Substitutions in a minibinder against a rhodanese-like protein

The target is a rhodanese-like domain-containing protein from Thermodesulfobacteriota, and the sequence used here may be one domain of it. Its binding site is a helix that displays hydrophobic side chains beside a lysine, together with nearby strands and loops that carry several charges.

Target sequence: MAINTGDDEAIDIAIFKKIISQNPDSIQLIDVRDKDEYAAGHFKTAVNIPTDELEKQIKTLSDAKPIVFVCNTGAKSGEAYYMLQDLRPDLKKVQYLDAECTYSADSTYKIQKPK

Starting design, an 84-residue minibinder: QSEEELLRIFEENVEEMEAELRQEFGDDFEIEVEEEEEGELSEELANATLDFFESIANQLGLSFWDMSMMYNFYKKYLRRRRAQ

Folding the sequences together gives this model.
């Protein structure tokens, strides 16, 4: 059986949950939400780069680890993914979380599949 | 690790993985991989599948990204199998 290995732009939710719970430092987790949203609660290892600041910072993003973009939904994180693909095509290991996320101040979270 | 090398590793191990999952999950395995919609695995089966590929990745000195790629190969493998 031939397997088409094409691009997987959206990270699998089960894979993402495993990363966050067991190996959070294996990726560069970038939260593209507004500063106030991030301050109110975020994934423990996430770095905040709001979408309006991302283009300026994109040249400095490291290729040392895979990058995963997160937001409240896949809309803005997906936009961040496509911006990075356009401006940094050298970064090969990049995905975004296409899910509805709820963040709590204690770094707990709820991740739900998009409709 | 090249995508082609990871695909070969996946192909060499998928039958053993399915045998182990079949032993662990019994009839639920067959229902999920053959008869459930969309190639979506239950959380329990997805985690067991990821644990298998994580074990392979650890044995071979592969990265977490490589493990995630092998899991994605399995999801695509299941979609193609069901489409036939």
């Amino acid at each position: 059986m031939a397997i088409n290995t094409g691009d997987d732009e959206a990270i699998d939710i089960a894979i993402f949950k495993k990363i966050i719970s067991q190996n959070p430092d294996s990726i560069q987790l970038i939260d593209v939400r507004d500063k106030d949203e991030y301050a109110a609660g975020h994934f423990k290892t996430a770095v905040n780069i709001p979408t309006d600041e991302l283009e300026k910072q994109i040249k400095t993003l490291s290729d040392a680890k895979p990058i995963v973009f997160v937001c409240n939904t896949g809309a803005k994180s997906g936009e961040a993914y496509y911006m990075l693909q356009d401006l940094r095509p050298d970064l090969k290991k990049v995905q975004y979380l296409d899910a509805e996320c709820t963040y709590s101040a204690d770094s707990t979270y709820k991740i739900q599949k998009p409709k | 690790q090249s995508e082609e090398e990871l695909l070969r590793i996946f192909e060499e191990n998928v039958e053993e993985m399915e045998a182990e999952l079949r032993q662990e999950f019994g009839d639920d395995f067959e229902i999920e991989v053959e008869e459930e919609e969309e190639g979506e695995l239950s959380e329990e089966l997805a985690n067991a599948t990821l644990d298998f590929f994580e074990s392979i990745a650890n044995q071979l000195g592969l990265s977490f990204w490589d493990m995630s790629m092998m899991y994605n190969f399995y999801k695509k493998y299941l979609r193609r199998r069901r489409a036939q």

All structures here are computed, as is every verdict on whether a substitution strengthens or weakens binding; nothing is measured.

In the starting design, binder L50 on helix 3 and F64, M67, S68 and Y71 on helix 4 cover the target helix at A14, I15, K18 and I19. Binder D51 and E54 form salt bridges with target K18, while binder W65 lies against target P66, K93 and Q95. Further charge pairs join binder E40, K75 and K76 to target K113, D12 and D8, respectively. This design is the first running best. Every substitution below is in the binder, and each mutant is made from the running best and compared with it.

The first mutant tries A46V with M67D, and predicted binding drops sharply. Binder A46 only grazes target A14, whereas M67 rests against target K18. The mutant cannot be placed reliably on the target, so its contacts are unknown. An aspartate near a lysine may look attractive, but it is much shorter than methionine and costly to bury, which could be part of the trouble. Neither substitution is kept.

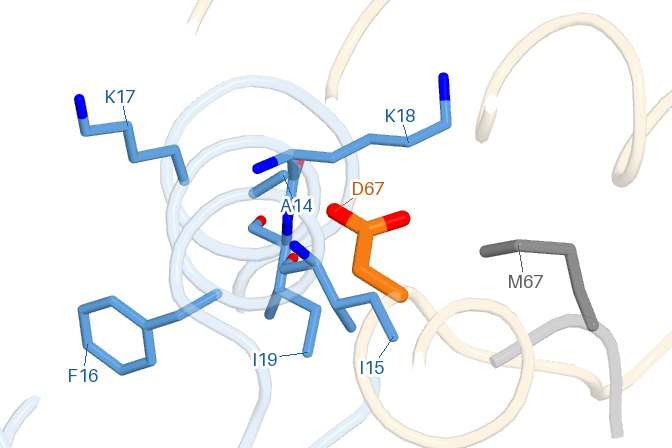
M67D laid onto the earlier design's pose near target I15, K18 and I19, with the old side chain gray, the new one orange and target residues blue. Dashes in these pictures mark polar contacts in a single prediction; the text follows the consensus of the predictions, so the two can differ.

The F10L, L50E, M67L mutant is predicted to bind the target worse. Binder position 10 makes no lasting contact in either form. L50 covers target A14, I15 and K18, and glutamate gives up that packing while bringing a negative charge close to target D12, a likely penalty. Binder residue 67 moves from target K18 to I15. The binder also shifts, losing its salt bridges from D51 to target K18 and from K75 to target D12. The starting design stays.

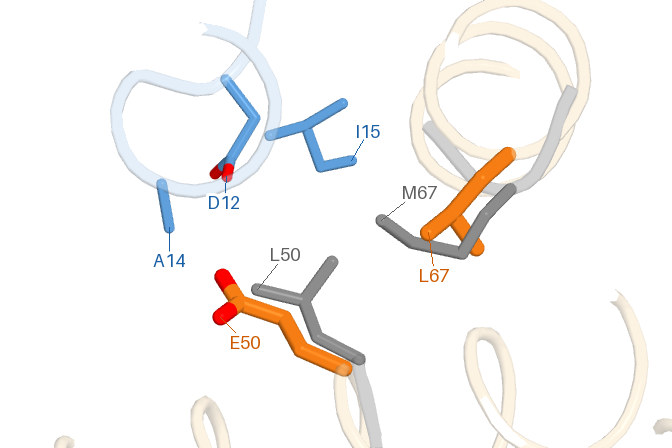
L50E and M67L near target D12, A14 and I15, with the old binder laid onto the new pose.

As a variant of the running best, E40D with W65Y and K76R is a weaker predicted binder. Binder D40 preserves the salt bridge to target K113. Tyrosine at 65 merely brushes target Q95, where the larger tryptophan spans P66, K93 and Q95. Arginine at 76 pairs with target D7, replacing the lysine's contacts with target I3, D8 and the N4 backbone. Either loss could matter, and nothing is carried forward.

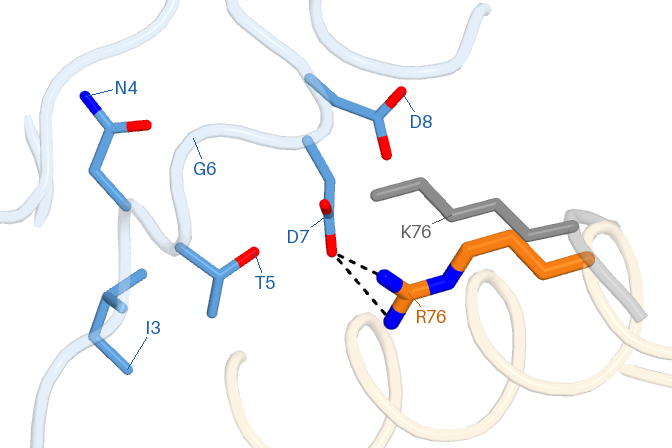
K76R beside the target loop from I3 to D8.

With V33T, G39D and S68G, modelled binding rises. Binder positions 33 and 39 have no steady contact with the target before or after. S68 packs against target I15, which glycine hardly reaches, so the contacts do not explain the gain. Removing the side chain may let helix 4 sit more comfortably over a hydrophobic surface, but the other substitutions could also contribute. All three enter the running best.

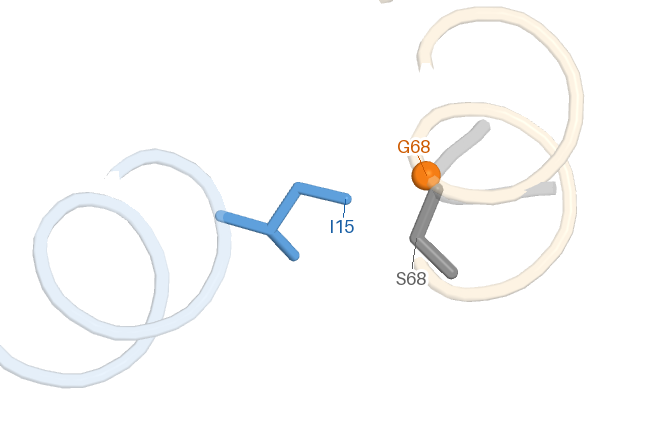
S68G next to target I15.

The L7N, Y71V, N72Q mutant is expected to bind far worse. Binder position 7 is off the interface in both designs. The ring of Y71 lies across target D12 and I15, while the smaller valine reaches only I15. Glutamine at 72, like the asparagine it replaces, makes only glancing contacts. Binder E54 and M67 also stop packing against target K18, suggesting a looser fit along the target helix. The running best is unchanged.

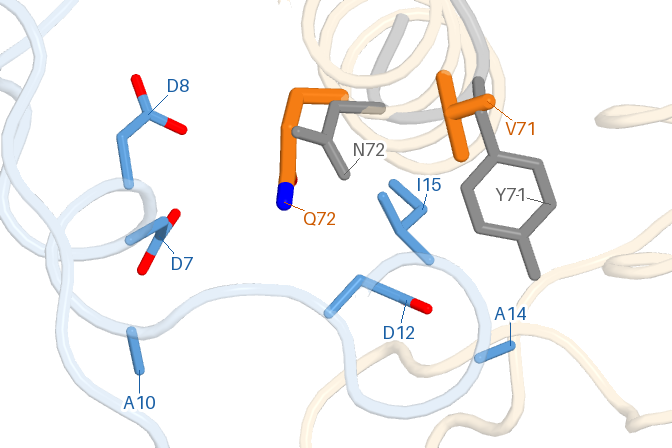
N72Q and Y71V among target D7, D8, A10, D12 and I15.

Compared with the running best, E54L with M69Q is a stronger predicted binder. Binder position 69 has no stable target contact either way. Leucine at 54 surrenders the glutamate's packing and salt bridge with target K18 and just brushes target Q22. Meanwhile, binder N47 gains a hydrogen bond to target K18, and binder F64 moves from that lysine onto target Q22. An exposed salt bridge competes with water and often contributes little, so this one may be dispensable while binder D51 still pairs with the lysine. Both substitutions are carried forward.

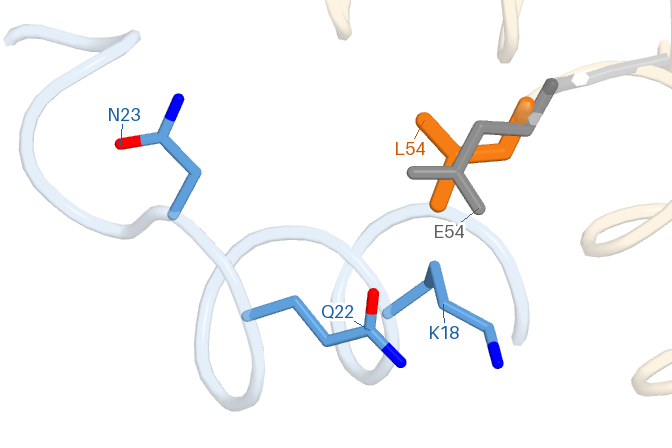
E54L near target K18, Q22 and N23.

Trying K76L with Y77I lowers computed binding greatly. In the running best, binder K76 leans on target I3 and Y77 has no steady contact; neither replacement engages the target. The binder shifts, making new contacts with target I3 and K18 but losing those of E40 with target K113 and Y71 with target D12. The cost may therefore extend well beyond the substituted positions. The mutant is set aside.

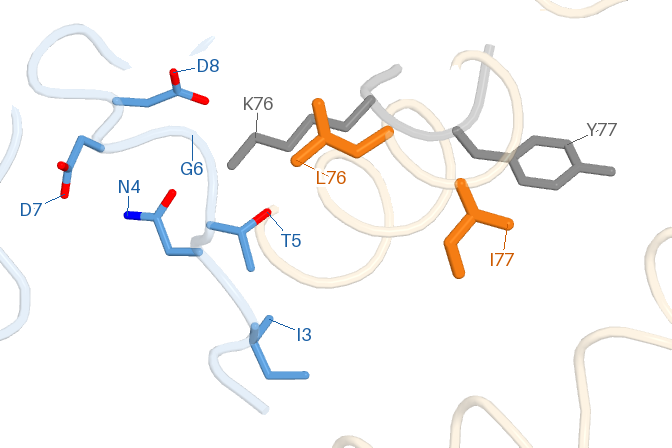
K76L and Y77I alongside target residues I3 to D8.

The Y71F, K76L mutant binds far worse in the prediction. Binder F71 still covers target D12 and I15, and L76 still meets target I3, so these contacts offer little explanation, although the pose shifts. The mutant lacks the tyrosine hydroxyl and a positive charge near an acidic stretch of the target, and either might matter. Neither substitution is adopted.

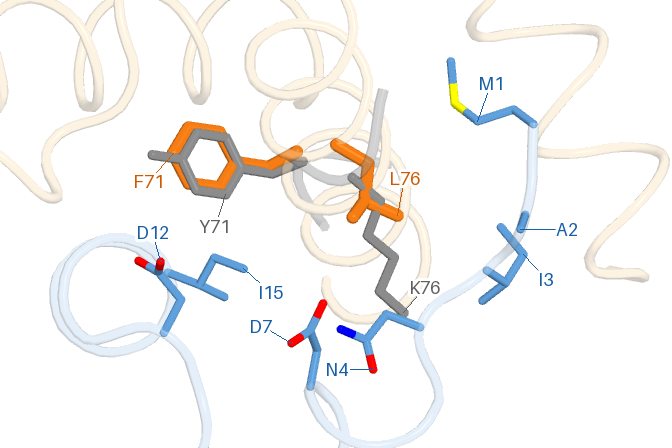
K76L and Y71F with target I3, D7, D12 and I15.

Relative to the running best, A46E with K76R is a much weaker modelled binder. Binder residue 46 skims target A14 in both forms. Arginine at 76 trades packing against target I3 for a salt bridge with target D8, and binder E40 loses its hold on target K113. A new salt bridge evidently need not repay what is lost elsewhere. The running best stands.

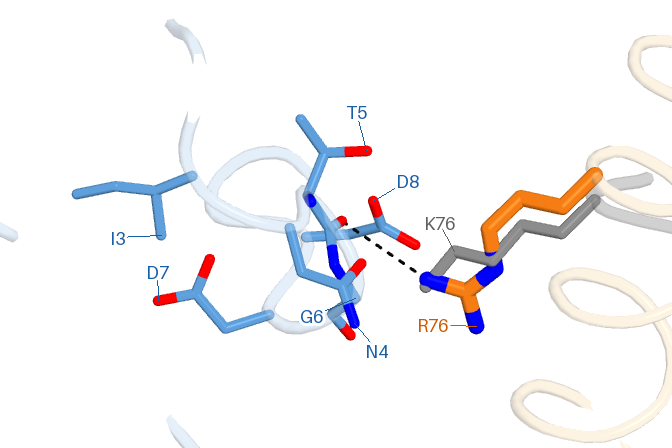
K76R near target I3, D7 and D8.

With L7P, L50W and N72D, predicted binding falls steeply. No dependable pose emerges, so any explanation rests on chemistry. Proline may disrupt binder helix 1, even though L7 is off the interface. Tryptophan may be too large for the place where L50 meets target A14, I15 and K18, and aspartate adds a negative charge where N72 grazes the acidic target D12. All three are discarded.

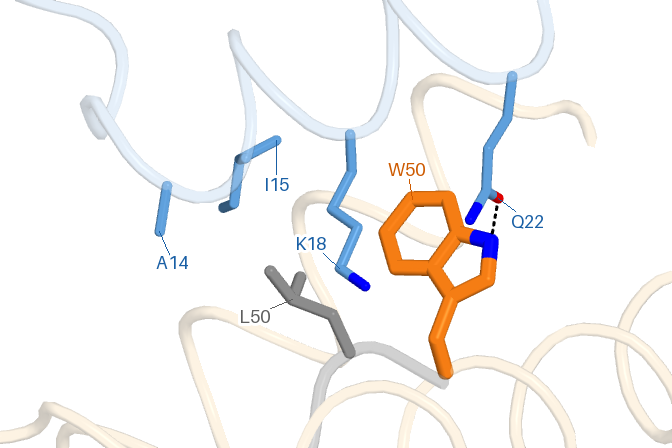
L50W with target A14, I15, K18 and Q22.

The N47I, D51G mutant is predicted to bind much worse. Binder N47 hydrogen-bonds to target K18 and D51 forms a salt bridge with it, whereas neither new residue holds any target contact. With E54 already replaced, the target lysine is probably left short of polar partners. Glycine may also destabilize binder helix 3. The running best keeps N47 and D51.

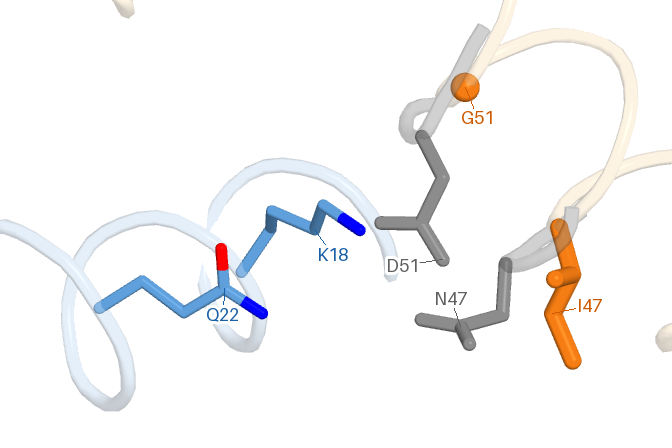
D51G and N47I near target K18 and Q22.

As a variant of the running best, L45R with G68F and N72S is expected to be a far weaker binder. Binder position 45 stays off the target, and position 72 touches it only lightly in either form. Phenylalanine at 68 packs against target I15 and I19, where glycine scarcely touches I15, yet binder E40 parts from target K113. The ring may act as a wedge, gaining local contact at the expense of the overall fit. The mutant is not kept.

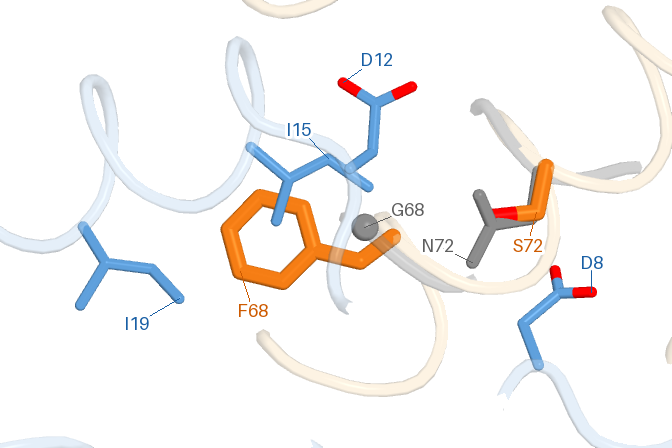
G68F and N72S with target D8, D12, I15 and I19.

Trying Q69H with K76Y brings a large drop in computed binding. Histidine at 69 gains only a faint contact with target T5. Tyrosine at 76 loses the lysine's packing against target I3, and binder Y71 comes away from target D12. Lysine, with its flexible hydrocarbon stem and charged tip, may suit this partly hydrophobic, partly acidic loop better than a rigid ring. The running best remains.

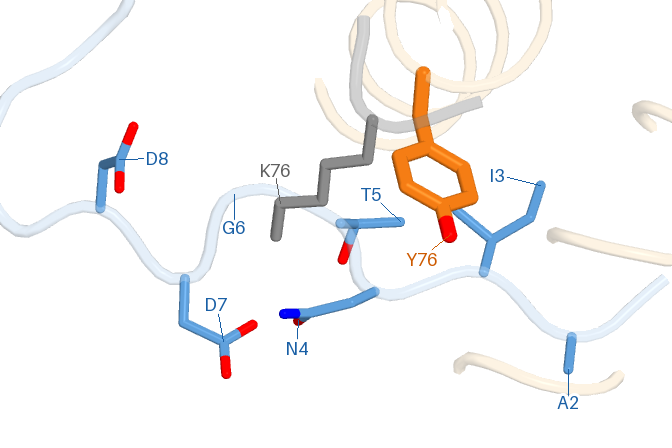
K76Y beside target residues A2 to D8.

The L54F, F64I mutant is modelled as binding far worse. Binder residue 54 just grazes target Q22 whether it is leucine or phenylalanine. At 64, phenylalanine spreads over target I19, Q22 and N23, while isoleucine retains only I19. This suggests that reach and shape matter here as well as hydrophobicity, though the two substitutions are not tested apart. Both are dropped.

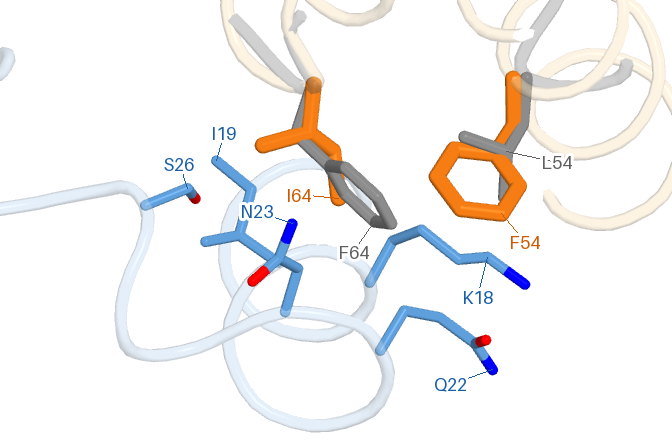
F64I and L54F near target I19, Q22 and N23.

Against the running best, F64N with G68Y is a much weaker predicted binder. Asparagine at 64 exchanges broad packing for a hydrogen bond to target N23, and tyrosine at 68 presses on target I15 and I19. The binder shifts, separating its N47 from target K18, L50 from target I15 and W65 from target Q95. As with G68F, a ring at 68 accompanies losses elsewhere, consistent with crowding. Nothing is carried forward.

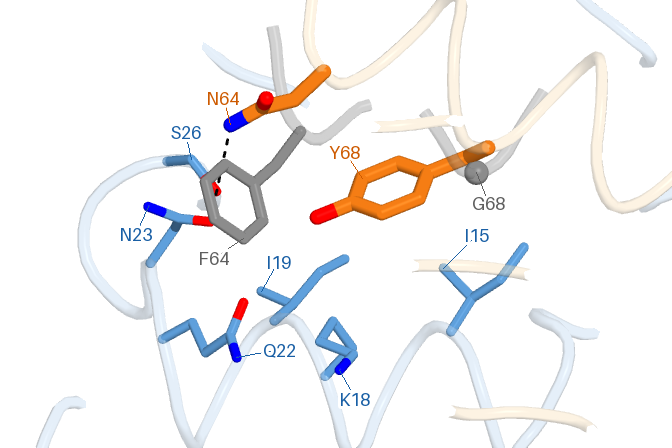
F64N and G68Y along target I15, I19, Q22 and N23.

With E3D, F10H and Y71W, expected binding drops heavily. Binder E3 and F10 have no steady target contacts, while Y71 lies over target D12 and I15. The mutant's placement is too uncertain to interpret. Tryptophan may overfill the tyrosine's place, or histidine at 10 may disturb the binder's own fold. The running best is retained.

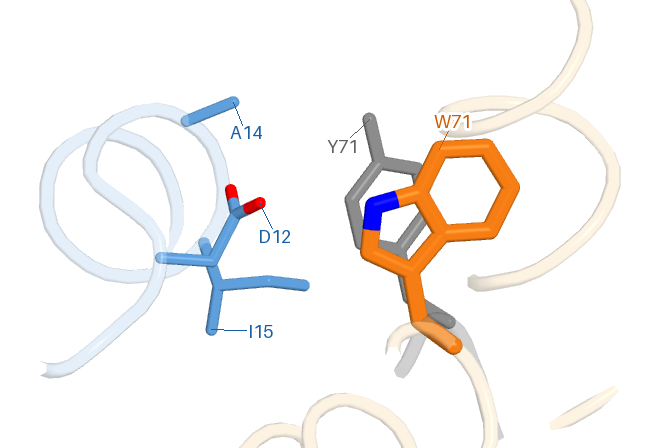
Y71W near target D12, A14 and I15.

The D51V, F64D, K76N mutant is computed to bind far worse. It replaces the binder residues that pair with target K18, cover target I19, Q22 and N23, and rest on target I3. Again there is no trustworthy pose. Putting a charge against the hydrophobic target I19 is a plausible cost, but it cannot be separated from the other changes. The mutant is set aside.

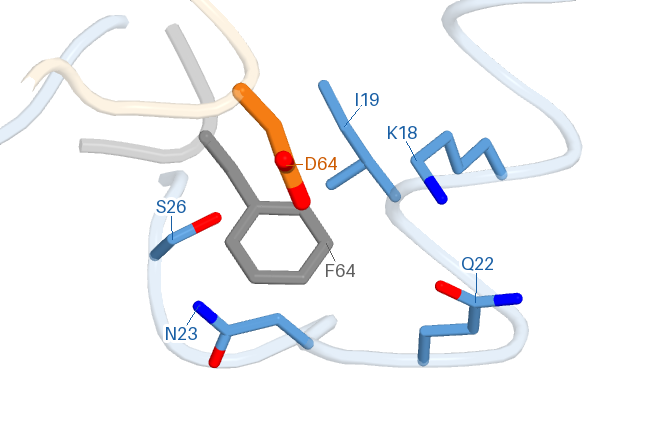
F64D with target K18, I19, Q22 and N23.

The best design overall carries V33T, G39D, E54L, S68G and M69Q. It is predicted to bind far better than the starting design, and its interface is modelled with confidence. Its substitutions arrive in two groups, so none can be credited alone.

Final design: QSEEELLRIFEENVEEMEAELRQEFGDDFEIETEEEEEDELSEELANATLDFFLSIANQLGLSFWDMGQMYNFYKKYLRRRRAQ

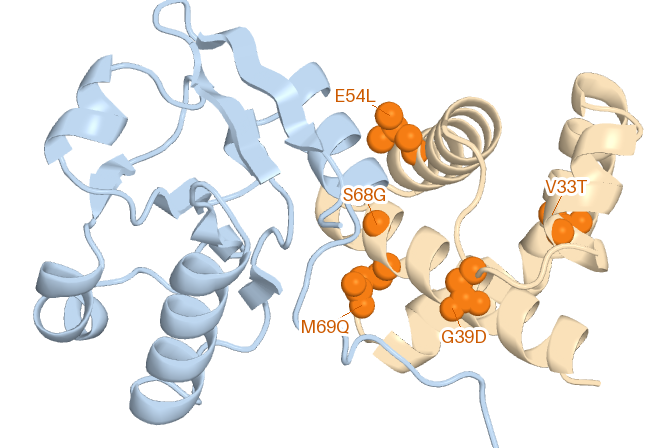
The whole final complex, with the target pale blue, the binder pale orange and the side chains that differ from the start shown as orange spheres.

Against this target, the predictions favor a closely fitted hydrophobic face. On the binder, that means leucine at 50 over target A14, I15 and K18, phenylalanine at 64 over target I19, Q22 and N23, methionine at 67 along target K18, and tyrosine at 71 across target D12 and I15. Tryptophan at 65 extends the face to target P66, K93 and Q95. Binder position 68 fares best with glycine, and position 54 can give up its charge for leucine.

Around that face, the predictions favor keeping polar partners for the target's charges: binder N47 and D51 for target K18, binder E40 for target K113, and binder K75 for target D12. They also favor lysine at binder position 76, beside target I3. They argue against acids at binder positions 50, 64 and 67, rings at 68, and swaps of the interface aromatics even for similar residues. Because every mutant combines substitutions, these preferences are inferences, best supported where several replacements point the same way, as at binder positions 64, 71 and 76.